Student: The target is an acyl carrier protein from an unclassified Pseudomonas, a small protein that carries growing acyl chains in fatty acid synthesis. Its sequence: MNATPLAVIADYFLREPNELLPHLHLIDDLGADSLEILEITEALNERLGIDIPERQLAHIRTVGELCALAHSQIR
The binder is a nanobody, and its starting sequence: QVQLQESGGGLVQAGGSLRLSCAASGSISSEYIMGWYRQAPGKQRELVAVIFLSYTNYADSVKGRFTISRDNAKNTVYLQMDSLRPEDTAVYYCNAWDYYYGDVEYWGQGTQVTVSS

Predicted starting complex, target first:
């Protein structure tokens, strides 16, 4: 069973996937700081076998955007 | 249950334009990450563009030439392809991926795009 982007993010925040509405802001709504966003990104890369471009993280604000970015890297 | 149908492919001269459409049955606009992928003969399928909510992203090879968009009222995702090159020749597939139920994924049957020099 392969992990999904939303499942990885939800596990990081100790939430259920259905609690993470796509418009929730990682910083403003979920309280992540820049280190935590990097930690989540590393977890995504590791568990999904992908390599999220760091240059695109500066444009990511919401859970939905991070999921879409991660999904775009899955083969 | 989502079914995807691509249209708009065809033969076009280099430098030309095509607009691909992906019509979906069911609600795809708020809960699905939508994408366009392509596969040329003998190559692996590759991402072309992805859209979810206001977020879009593109493969480096198509940035500035291709634009992904969607019309929620029509349950349709588009790929505007401008400045086409022979290397864009491929079967183009529409993809929908459920945001919440992330192991549920749908693919269209594909539409052929052929760019002649």
């Amino acid at each position: 069973m392969n992990a999904t982007p939303l499942a990885v993010i939800a596990d990081y925040f100790l939430r259920e996937p259905n609690e993470l509405l796509p418009h929730l802001h990682l910083i403003d709504d979920l309280g992540a700081d820049s280190l935590e966003i990097l930690e989540i990104t590393e977890a995504l890369n590791e568990r999904l076998g992908i390599d999220i471009p760091e240059r695109q993280l500066a444009h990511i604000r919401t859970v939905g955007e991070l999921c879409a970015l991660a999904h775009s890297q899955i083969r | 249950q989502v079914q995807l149908q691509e249209s708009g492919g065809g033969l076009v001269q280099a430098g030309g334009s095509l607009r691909l459409s992906c019509a979906a049955s069911g609600s795809i606009s708020s809960e699905y990450i939508m994408g366009w992928y392509r596969q040329a003969p003998g190559k692996q399928r590759e991402l072309v563009a992805v859209i979810f909510l206001s977020y879009t992203n593109y493969a480096d090879s198509v940035k500035g030439r291709f634009t992904i968009s969607r019309d929620n009222a029509k349950n349709t995702v588009y790929l505007q392809m401008d400045s086409l090159r022979p290397e864009d020749t491929a079967v183009y597939y529409c993809n929908a991926w459920d945001y919440y139920y992330g192991d549920v994924e749908y693919w269209g049957q594909g539409t052929q795009v052929t760019v002649s020099s």
Where do the two meet?

Tutor: Mostly through the nanobody's second and third binding loops, CDR2 and CDR3. In CDR2, the binder's Phe52 lies against target Pro22, Gly64 and Ala68, Tyr55 covers Ile60, Glu65, Ala68 and Leu69, and Asn57 hydrogen-bonds to Gln56. In CDR3, Trp97 meets target Pro5 and His71, Tyr99 reaches Leu6, Pro22, Gly64 and Cys67, and Tyr100 rests on Asn18. From CDR1, Ile33 touches Cys67 and Ala68. Binder residues are counted straight along the chain, not in an antibody scheme. Structures and binding changes alike are a computational model's predictions; none of them was observed in an experiment.

Student: The first step pairs M34I in CDR1 with Y101D in CDR3. Is the M34I and Y101D variant predicted to be the better binder here?

Tutor: Yes, it is predicted better, and it becomes the reference. The contacts don't say why: neither position steadily touches the target before or after, and the one listed change is a loss, the binder's Gln44 leaving target Arg75.

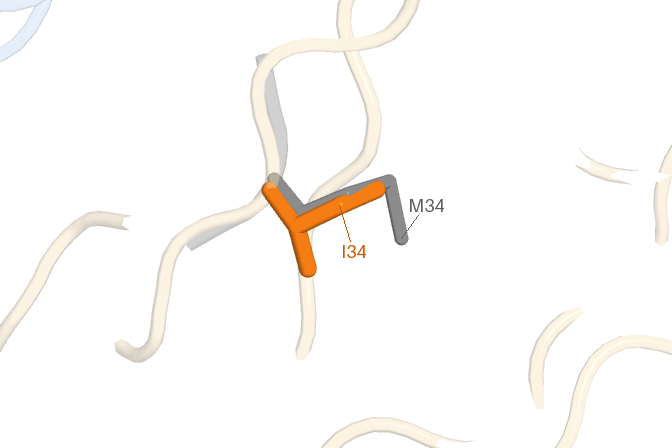
M34I in close-up, old side chain gray and new one orange, with no target residue near enough to be drawn in blue. In every panel, a dashed line is a polar contact in that particular model; the description keeps to bonds found in a majority of the models.

Student: Next come N95H and Y100N, both in CDR3. What is the binding consequence for the target?

Tutor: Strongly reduced binding, by prediction, so the reference stays. His95 only grazes target His71, just as Asn95 did. Tyr100 had been lying on target Leu6 and Asn18, while Asn100 makes only slight contact with Leu6. A small polar side chain probably can't replace the broad aromatic ring there, though the two mutations were made together.

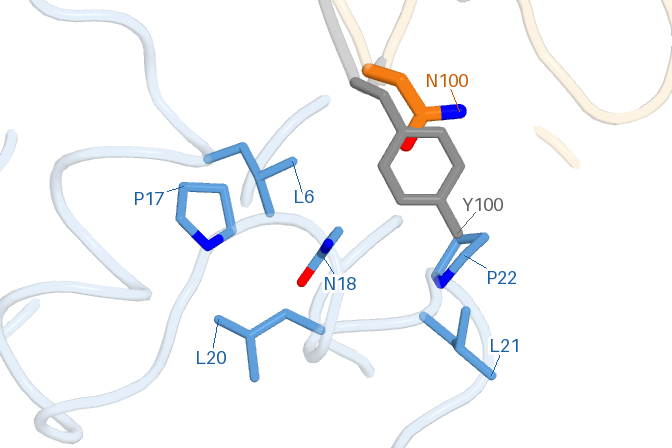
Y100N in close-up, with target residues Leu6, Pro17, Asn18 and Pro22 among those drawn.

Student: Then F52L and Y55W in CDR2, with Y100R in CDR3. Would this trio be a step backward for the binder?

Tutor: Yes, predicted binding worsens by a wide margin, and the reference is kept. Leu52 holds on to target Gly64 but loses Pro22 and Ala68. Trp55 keeps Tyr55's neighbours and adds a hydrogen bond to the backbone of His59. Arg100 barely meets Leu6 and no longer covers Asn18. The likely cost is lost aromatic surface at 52 and 100, but the step can't divide the blame.

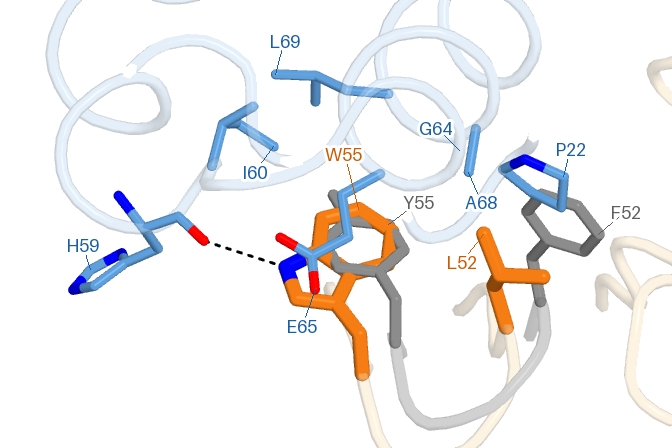
F52L and Y55W in close-up, with target residues Pro22, Ile60, Gly64, Glu65 and Ala68 among those drawn.

Student: True or false: a variant with Y55K and N57F in CDR2 and Y99M in CDR3 would outperform the reference in predicted binding.

Tutor: False, it is predicted to underperform badly, and it is dropped. Tyr55 had covered target Ile60, Glu65 and Ala68; Lys55 instead sits near Arg61, and two positive charges should repel. Phe57 gains Ile60 but gives up the hydrogen bond to Gln56. Met99 keeps Leu6, Pro22 and Cys67, yet loses Gly64 and the hydrogen bond to Leu20's backbone. The whole binder also shifts, so no single mutation can be held responsible.

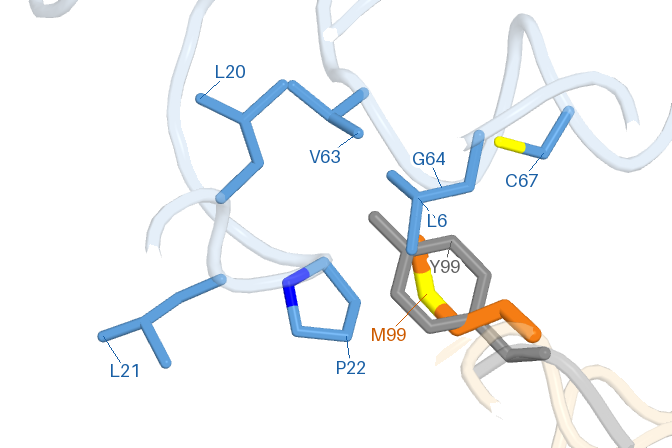
Y99M in close-up, with target residues Leu6, Leu20, Pro22, Gly64 and Cys67 among those drawn.

Student: Y55W returns, now with G102E in CDR3. Is this variant predicted to be the better binder?

Tutor: No, it is predicted worse, plainly though not drastically, and the reference stands. The contacts don't explain it. Trp55 keeps everything Tyr55 touched and adds target Leu69, while Glu102 settles against Thr4, which Gly102 had only brushed. More contact doesn't guarantee better predicted binding.

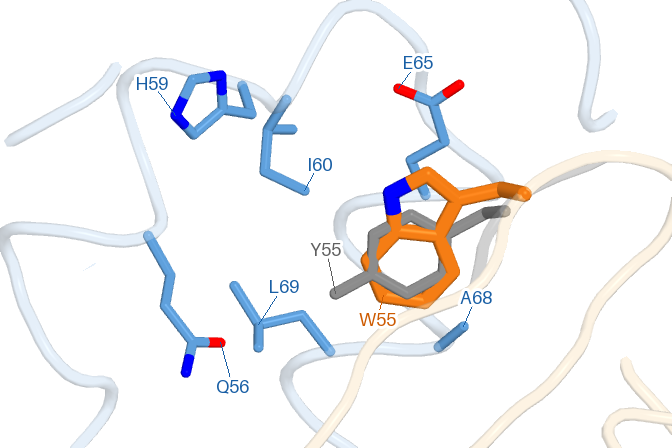
Y55W in close-up, with target residues Ile60, Glu65, Ala68 and Leu69 among those drawn.

Student: Now Y55A in CDR2 with D98S and Y99Q in CDR3. How would you summarise the predicted consequence for binding?

Tutor: Enhanced binding, by prediction, and this variant becomes the reference. The binder moves to a new pose. Ala55 touches only target Gly64 and Glu65, and Ser98 just reaches Thr4. Gln99 gives up Tyr99's contacts with Pro22, Gly64 and Cys67, but its backbone hydrogen-bonds to Thr4 and its side chain to the backbone of Leu6. Elsewhere, the binder's Val50 now meets Ala68 and His71. The polar side chain at 99 probably suits this pose, but the three mutations aren't separated.

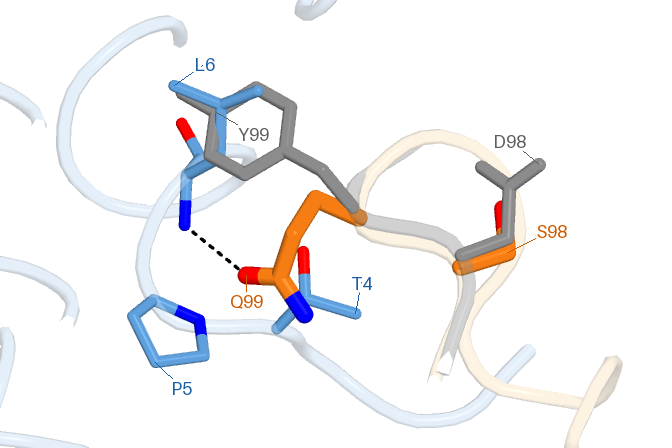
Y99Q and D98S in close-up, the old binder laid onto the new pose, with target residues Thr4, Pro5 and Leu6.

Student: From that reference, I33P in CDR1, A55L in CDR2 and W97Y in CDR3. Would they be a step backward?

Tutor: Yes, a large one in the predictions, so they aren't carried forward. Ile33 had touched target Cys67 and His71; Pro33 touches Ala68 instead. Leu55 reaches Glu65, Ala68 and Leu69, more than Ala55 did. Trp97 had spanned Thr4, Pro5, His71 and Ile74, and Tyr97 keeps only His71. The pose shifts again, perhaps because the bulkier Leu55 needs more room, but that is only an inference from a triple change.

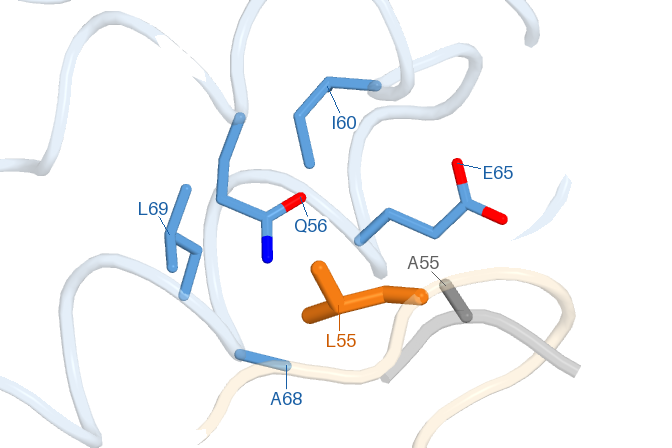
A55L in close-up, the old binder laid onto the new pose, with target residues Ile60, Glu65, Ala68 and Leu69 among those drawn.

Student: True or false: I33F in CDR1, A55M in CDR2 and Y100R in CDR3 together would outperform the reference in predicted binding.

Tutor: False, the trio is predicted to do far worse, and the reference remains. The model can't place this variant on the target dependably, so its new contacts can't be read. What was at stake is clear: Ile33 on target Cys67 and His71, Ala55 on Gly64 and Glu65, and Tyr100 on Leu6, Pro17 and Asn18. Which replacement does the damage is unknown.

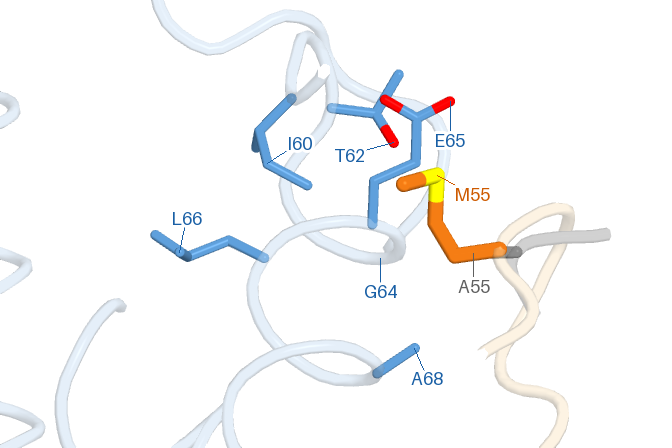
A55M in close-up, the variant laid onto the earlier design's pose, with target residues Ile60, Gly64, Glu65 and Ala68 among those drawn.

Student: N57V in CDR2 and S98Q in CDR3 come next. Is this pair predicted to bind better?

Tutor: No, it is predicted far worse and is set aside. Val57 still lies on target Ala68, Leu69 and Ser72, as Asn57 did, but the hydrogen bond to Ser72 is gone, as expected when a nonpolar side chain replaces a polar one. Gln98 loses Ser98's light touch on Thr4. Gln99's bond to Leu6's backbone disappears too, so the harm may not all come from position 57.

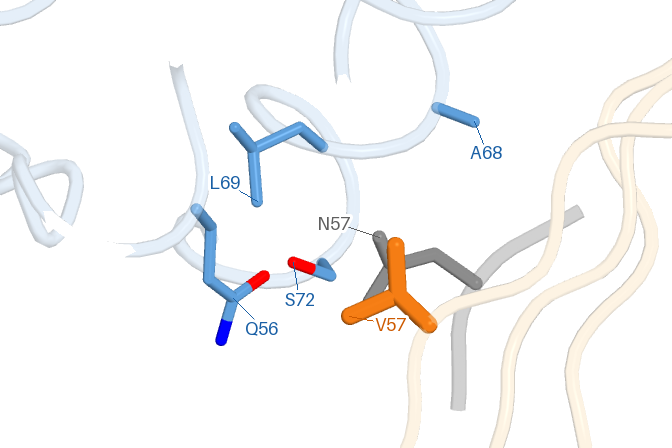
N57V in close-up, with target residues Gln56, Ala68, Leu69 and Ser72.

Student: Two small changes in CDR2, V50I and T56S. What do they do to binding?

Tutor: They reduce it greatly, by prediction, so the reference holds. Ile50 keeps target Ala68 and His71 and even adds Ser72, while Ser56 loses Thr56's faint touch on Ala68. Around them, the binder's Leu47 leaves His71, Ala55 leaves Gly64 and Asn57 leaves Ala68. Ile50's extra bulk may disturb its neighbours, but so large a drop isn't really explained by these contacts.

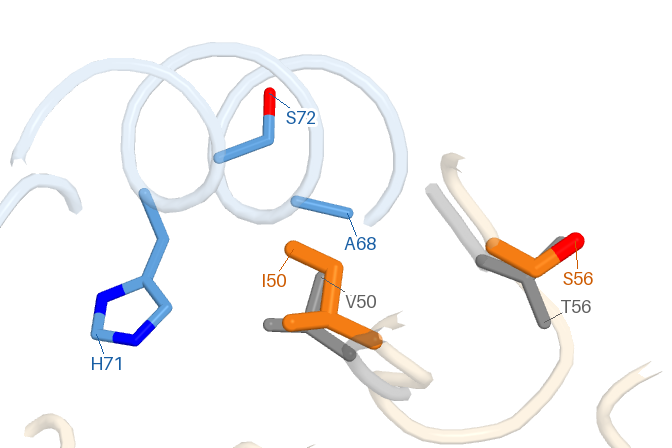
V50I and T56S in close-up, with target residues Ala68, His71 and Ser72.

Student: Would T56V in CDR2, with W97Q and D101M in CDR3, be a step backward?

Tutor: No, more like standing still: predicted binding is about the same, and the reference is retained. That is surprising, since Gln97 keeps only His71 of the four target residues Trp97 touched, and the binder's Asp103 loses Met1 and its hydrogen bond to Asn2's backbone. Val56 makes no steady contact, and Met101 swaps a faint touch on Met1 for one on Thr4. The contacts don't show what offsets the losses.

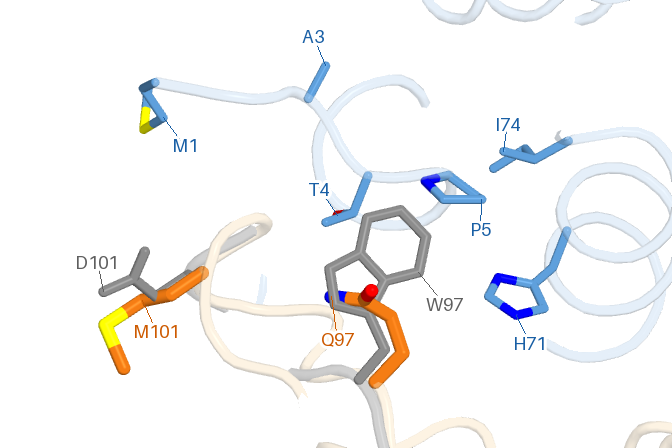
W97Q and D101M in close-up, with target residues Met1, Thr4, Pro5, His71 and Ile74 among those drawn.

Student: True or false: A55Y in CDR2 with W97Y in CDR3 would outperform the reference in predicted binding.

Tutor: False, it is predicted to fall far short, and it goes no further. Tyr55 regains target Ile60, Ala68 and Leu69 alongside Glu65, yet the pose shifts and the binder's Tyr37 loses its hydrogen bond to His71. Tyr97 again keeps only His71. A large ring at 55 probably doesn't fit the reference pose, though W97Y came with it.

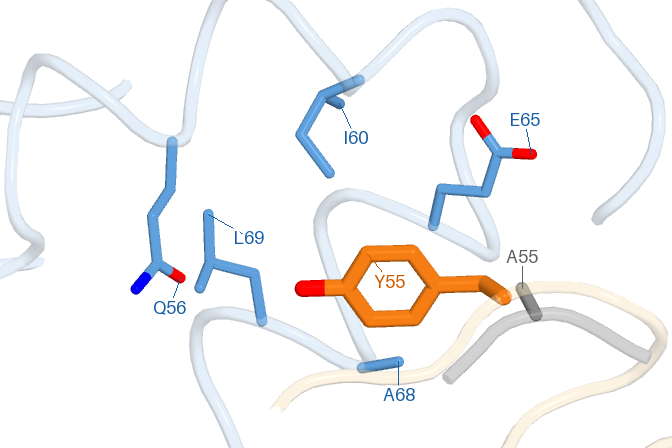
A55Y in close-up, the old binder laid onto the new pose, with target residues Ile60, Glu65, Ala68 and Leu69 among those drawn.

Student: Now V50N and L53D, both in CDR2. Is this variant predicted to be the better binder?

Tutor: Yes, it is predicted better, and it is the new reference. Val50 could only pack against target Ala68 and His71. Asn50 still packs on Ala68 and adds hydrogen bonds to Ala68's backbone and to His71. Asp53 stays against Pro22, as Leu53 did. The new polar bonds at 50 are the likeliest reason, but L53D wasn't tested apart.

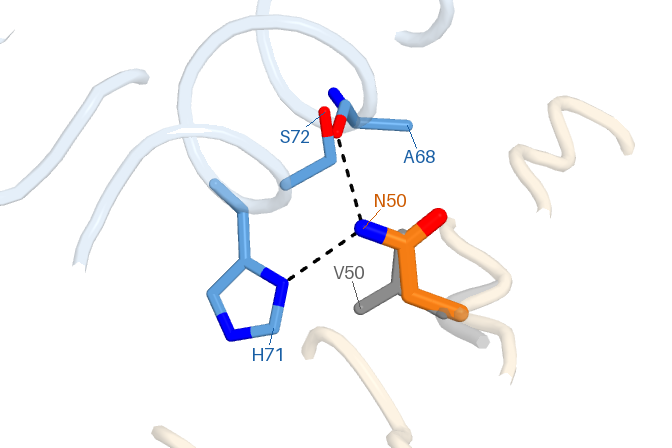
V50N in close-up, with target residues Ala68, His71 and Ser72.

Student: D53S in CDR2 joins Y100R and D103N in CDR3. What is the predicted consequence?

Tutor: Much reduced binding, so the reference is unchanged. Ser53 still touches target Pro22. Arg100 keeps Asn18 but loses Leu6 and Pro17. Asp103 had hydrogen-bonded to both the backbone and side chain of Asn2, whereas Asn103 merely grazes Met1 and Asn2. Lost contacts at 100 and 103 both probably contribute, in shares the step can't settle.

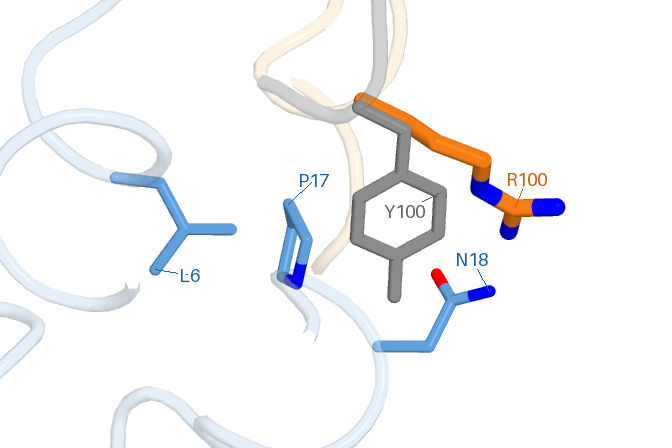
Y100R in close-up, with target residues Leu6, Pro17 and Asn18.

Student: Would I33H in CDR1, N50V in CDR2 and Q99Y in CDR3 be a step backward?

Tutor: Yes, predicted binding worsens greatly, and the reference is kept. The model finds no reliable pose, so only the old contacts can be discussed. N50V removes a side chain that bonded to target Ala68's backbone and His71, and Q99Y one that bonded to Leu6's backbone. Losing those polar partners may matter, but I33H changes too.

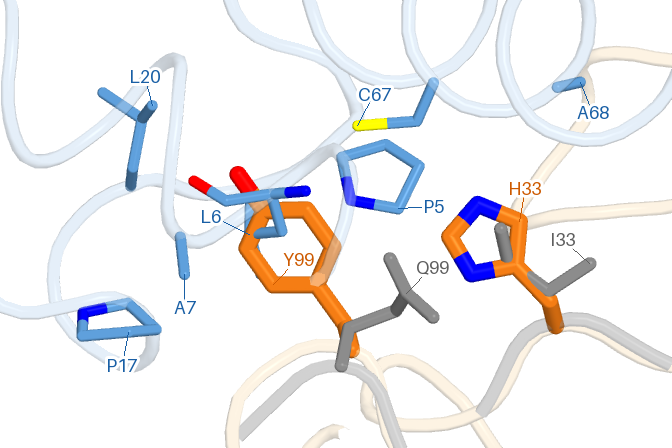
Q99Y and I33H in close-up, the variant laid onto the earlier design's pose, with target residues Pro5, Leu6, Cys67 and Ala68 among those drawn.

Student: True or false: N57S in CDR2 with Q99M in CDR3 would outperform the reference in predicted binding.

Tutor: False, it is predicted to be far weaker, and it is rejected. Again the model settles on no trustworthy pose. Asn57 had packed on target Ser72, and Gln99 had held Thr4 and Leu6. Met99 can't supply the side-chain hydrogen bond to Leu6's backbone, a plausible part of the loss, but N57S isn't separated from it.

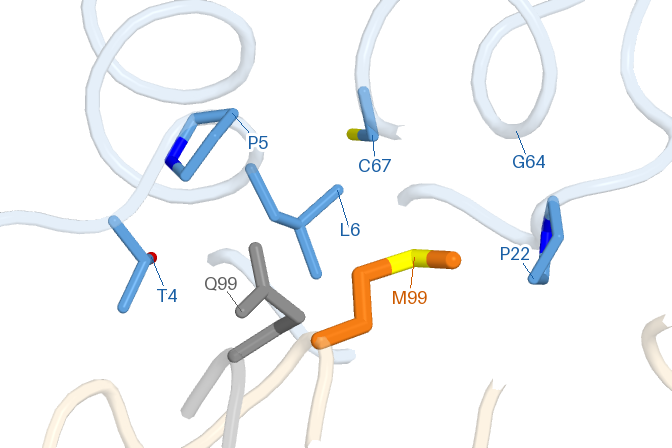
Q99M in close-up, with target residues Thr4, Pro5, Leu6 and Cys67 among those drawn.

Student: So which design is best overall?

Tutor: The reference set by V50N and L53D, which also carries M34I, Y101D, Y55A, D98S and Y99Q. It is predicted to bind far better than the start. Its sequence: QVQLQESGGGLVQAGGSLRLSCAASGSISSEYIIGWYRQAPGKQRELVANIFDSATNYADSVKGRFTISRDNAKNTVYLQMDSLRPEDTAVYYCNAWSQYDGDVEYWGQGTQVTVSS

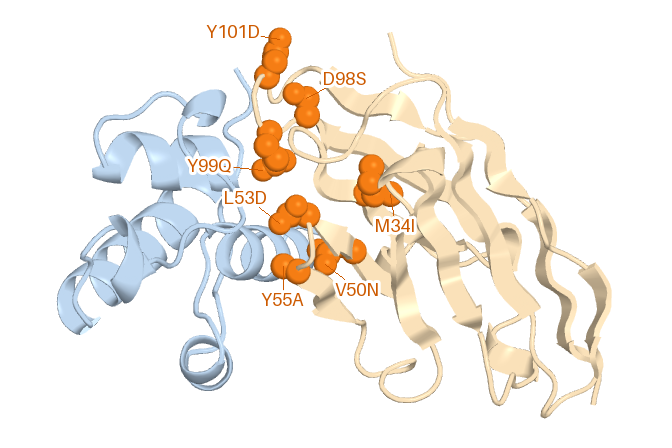
The whole final complex, target pale blue and binder pale orange, with the side chains that differ from the start as orange spheres.

Student: What does this target want from a binder?

Tutor: The predictions favor polar side chains at two central positions. Asn50 serves target Ala68 and His71, and both Ile and Val there appear in much weaker variants. Gln99 serves Thr4 and Leu6, and Tyr or Met in its place accompanies a large loss. At 55, small Ala suits the final pose; Leu, Met and Tyr all come with steep drops.

Keep Tyr100 on Leu6, Pro17 and Asn18: every variant with Asn or Arg there falls far behind. Ile33, against Cys67 and His71, is also best left alone, since Pro, Phe and His all appear in failures. Asn57 looks worth keeping near Ser72, as Phe, Val and Ser do no better. Phe52 on Pro22, Gly64 and Cys67, and Asp103 on Asn2, look useful, each from one combined step.

Trp97 is less certain: Tyr appears in two poor variants, but Gln in one that holds level. At 53, Asp is in the best design, yet its own effect is unknown. Avoid positive charge near Arg61, and don't trust added contact by itself. Most of these mutations were tried in company, so treat each lesson as a lead, not a rule.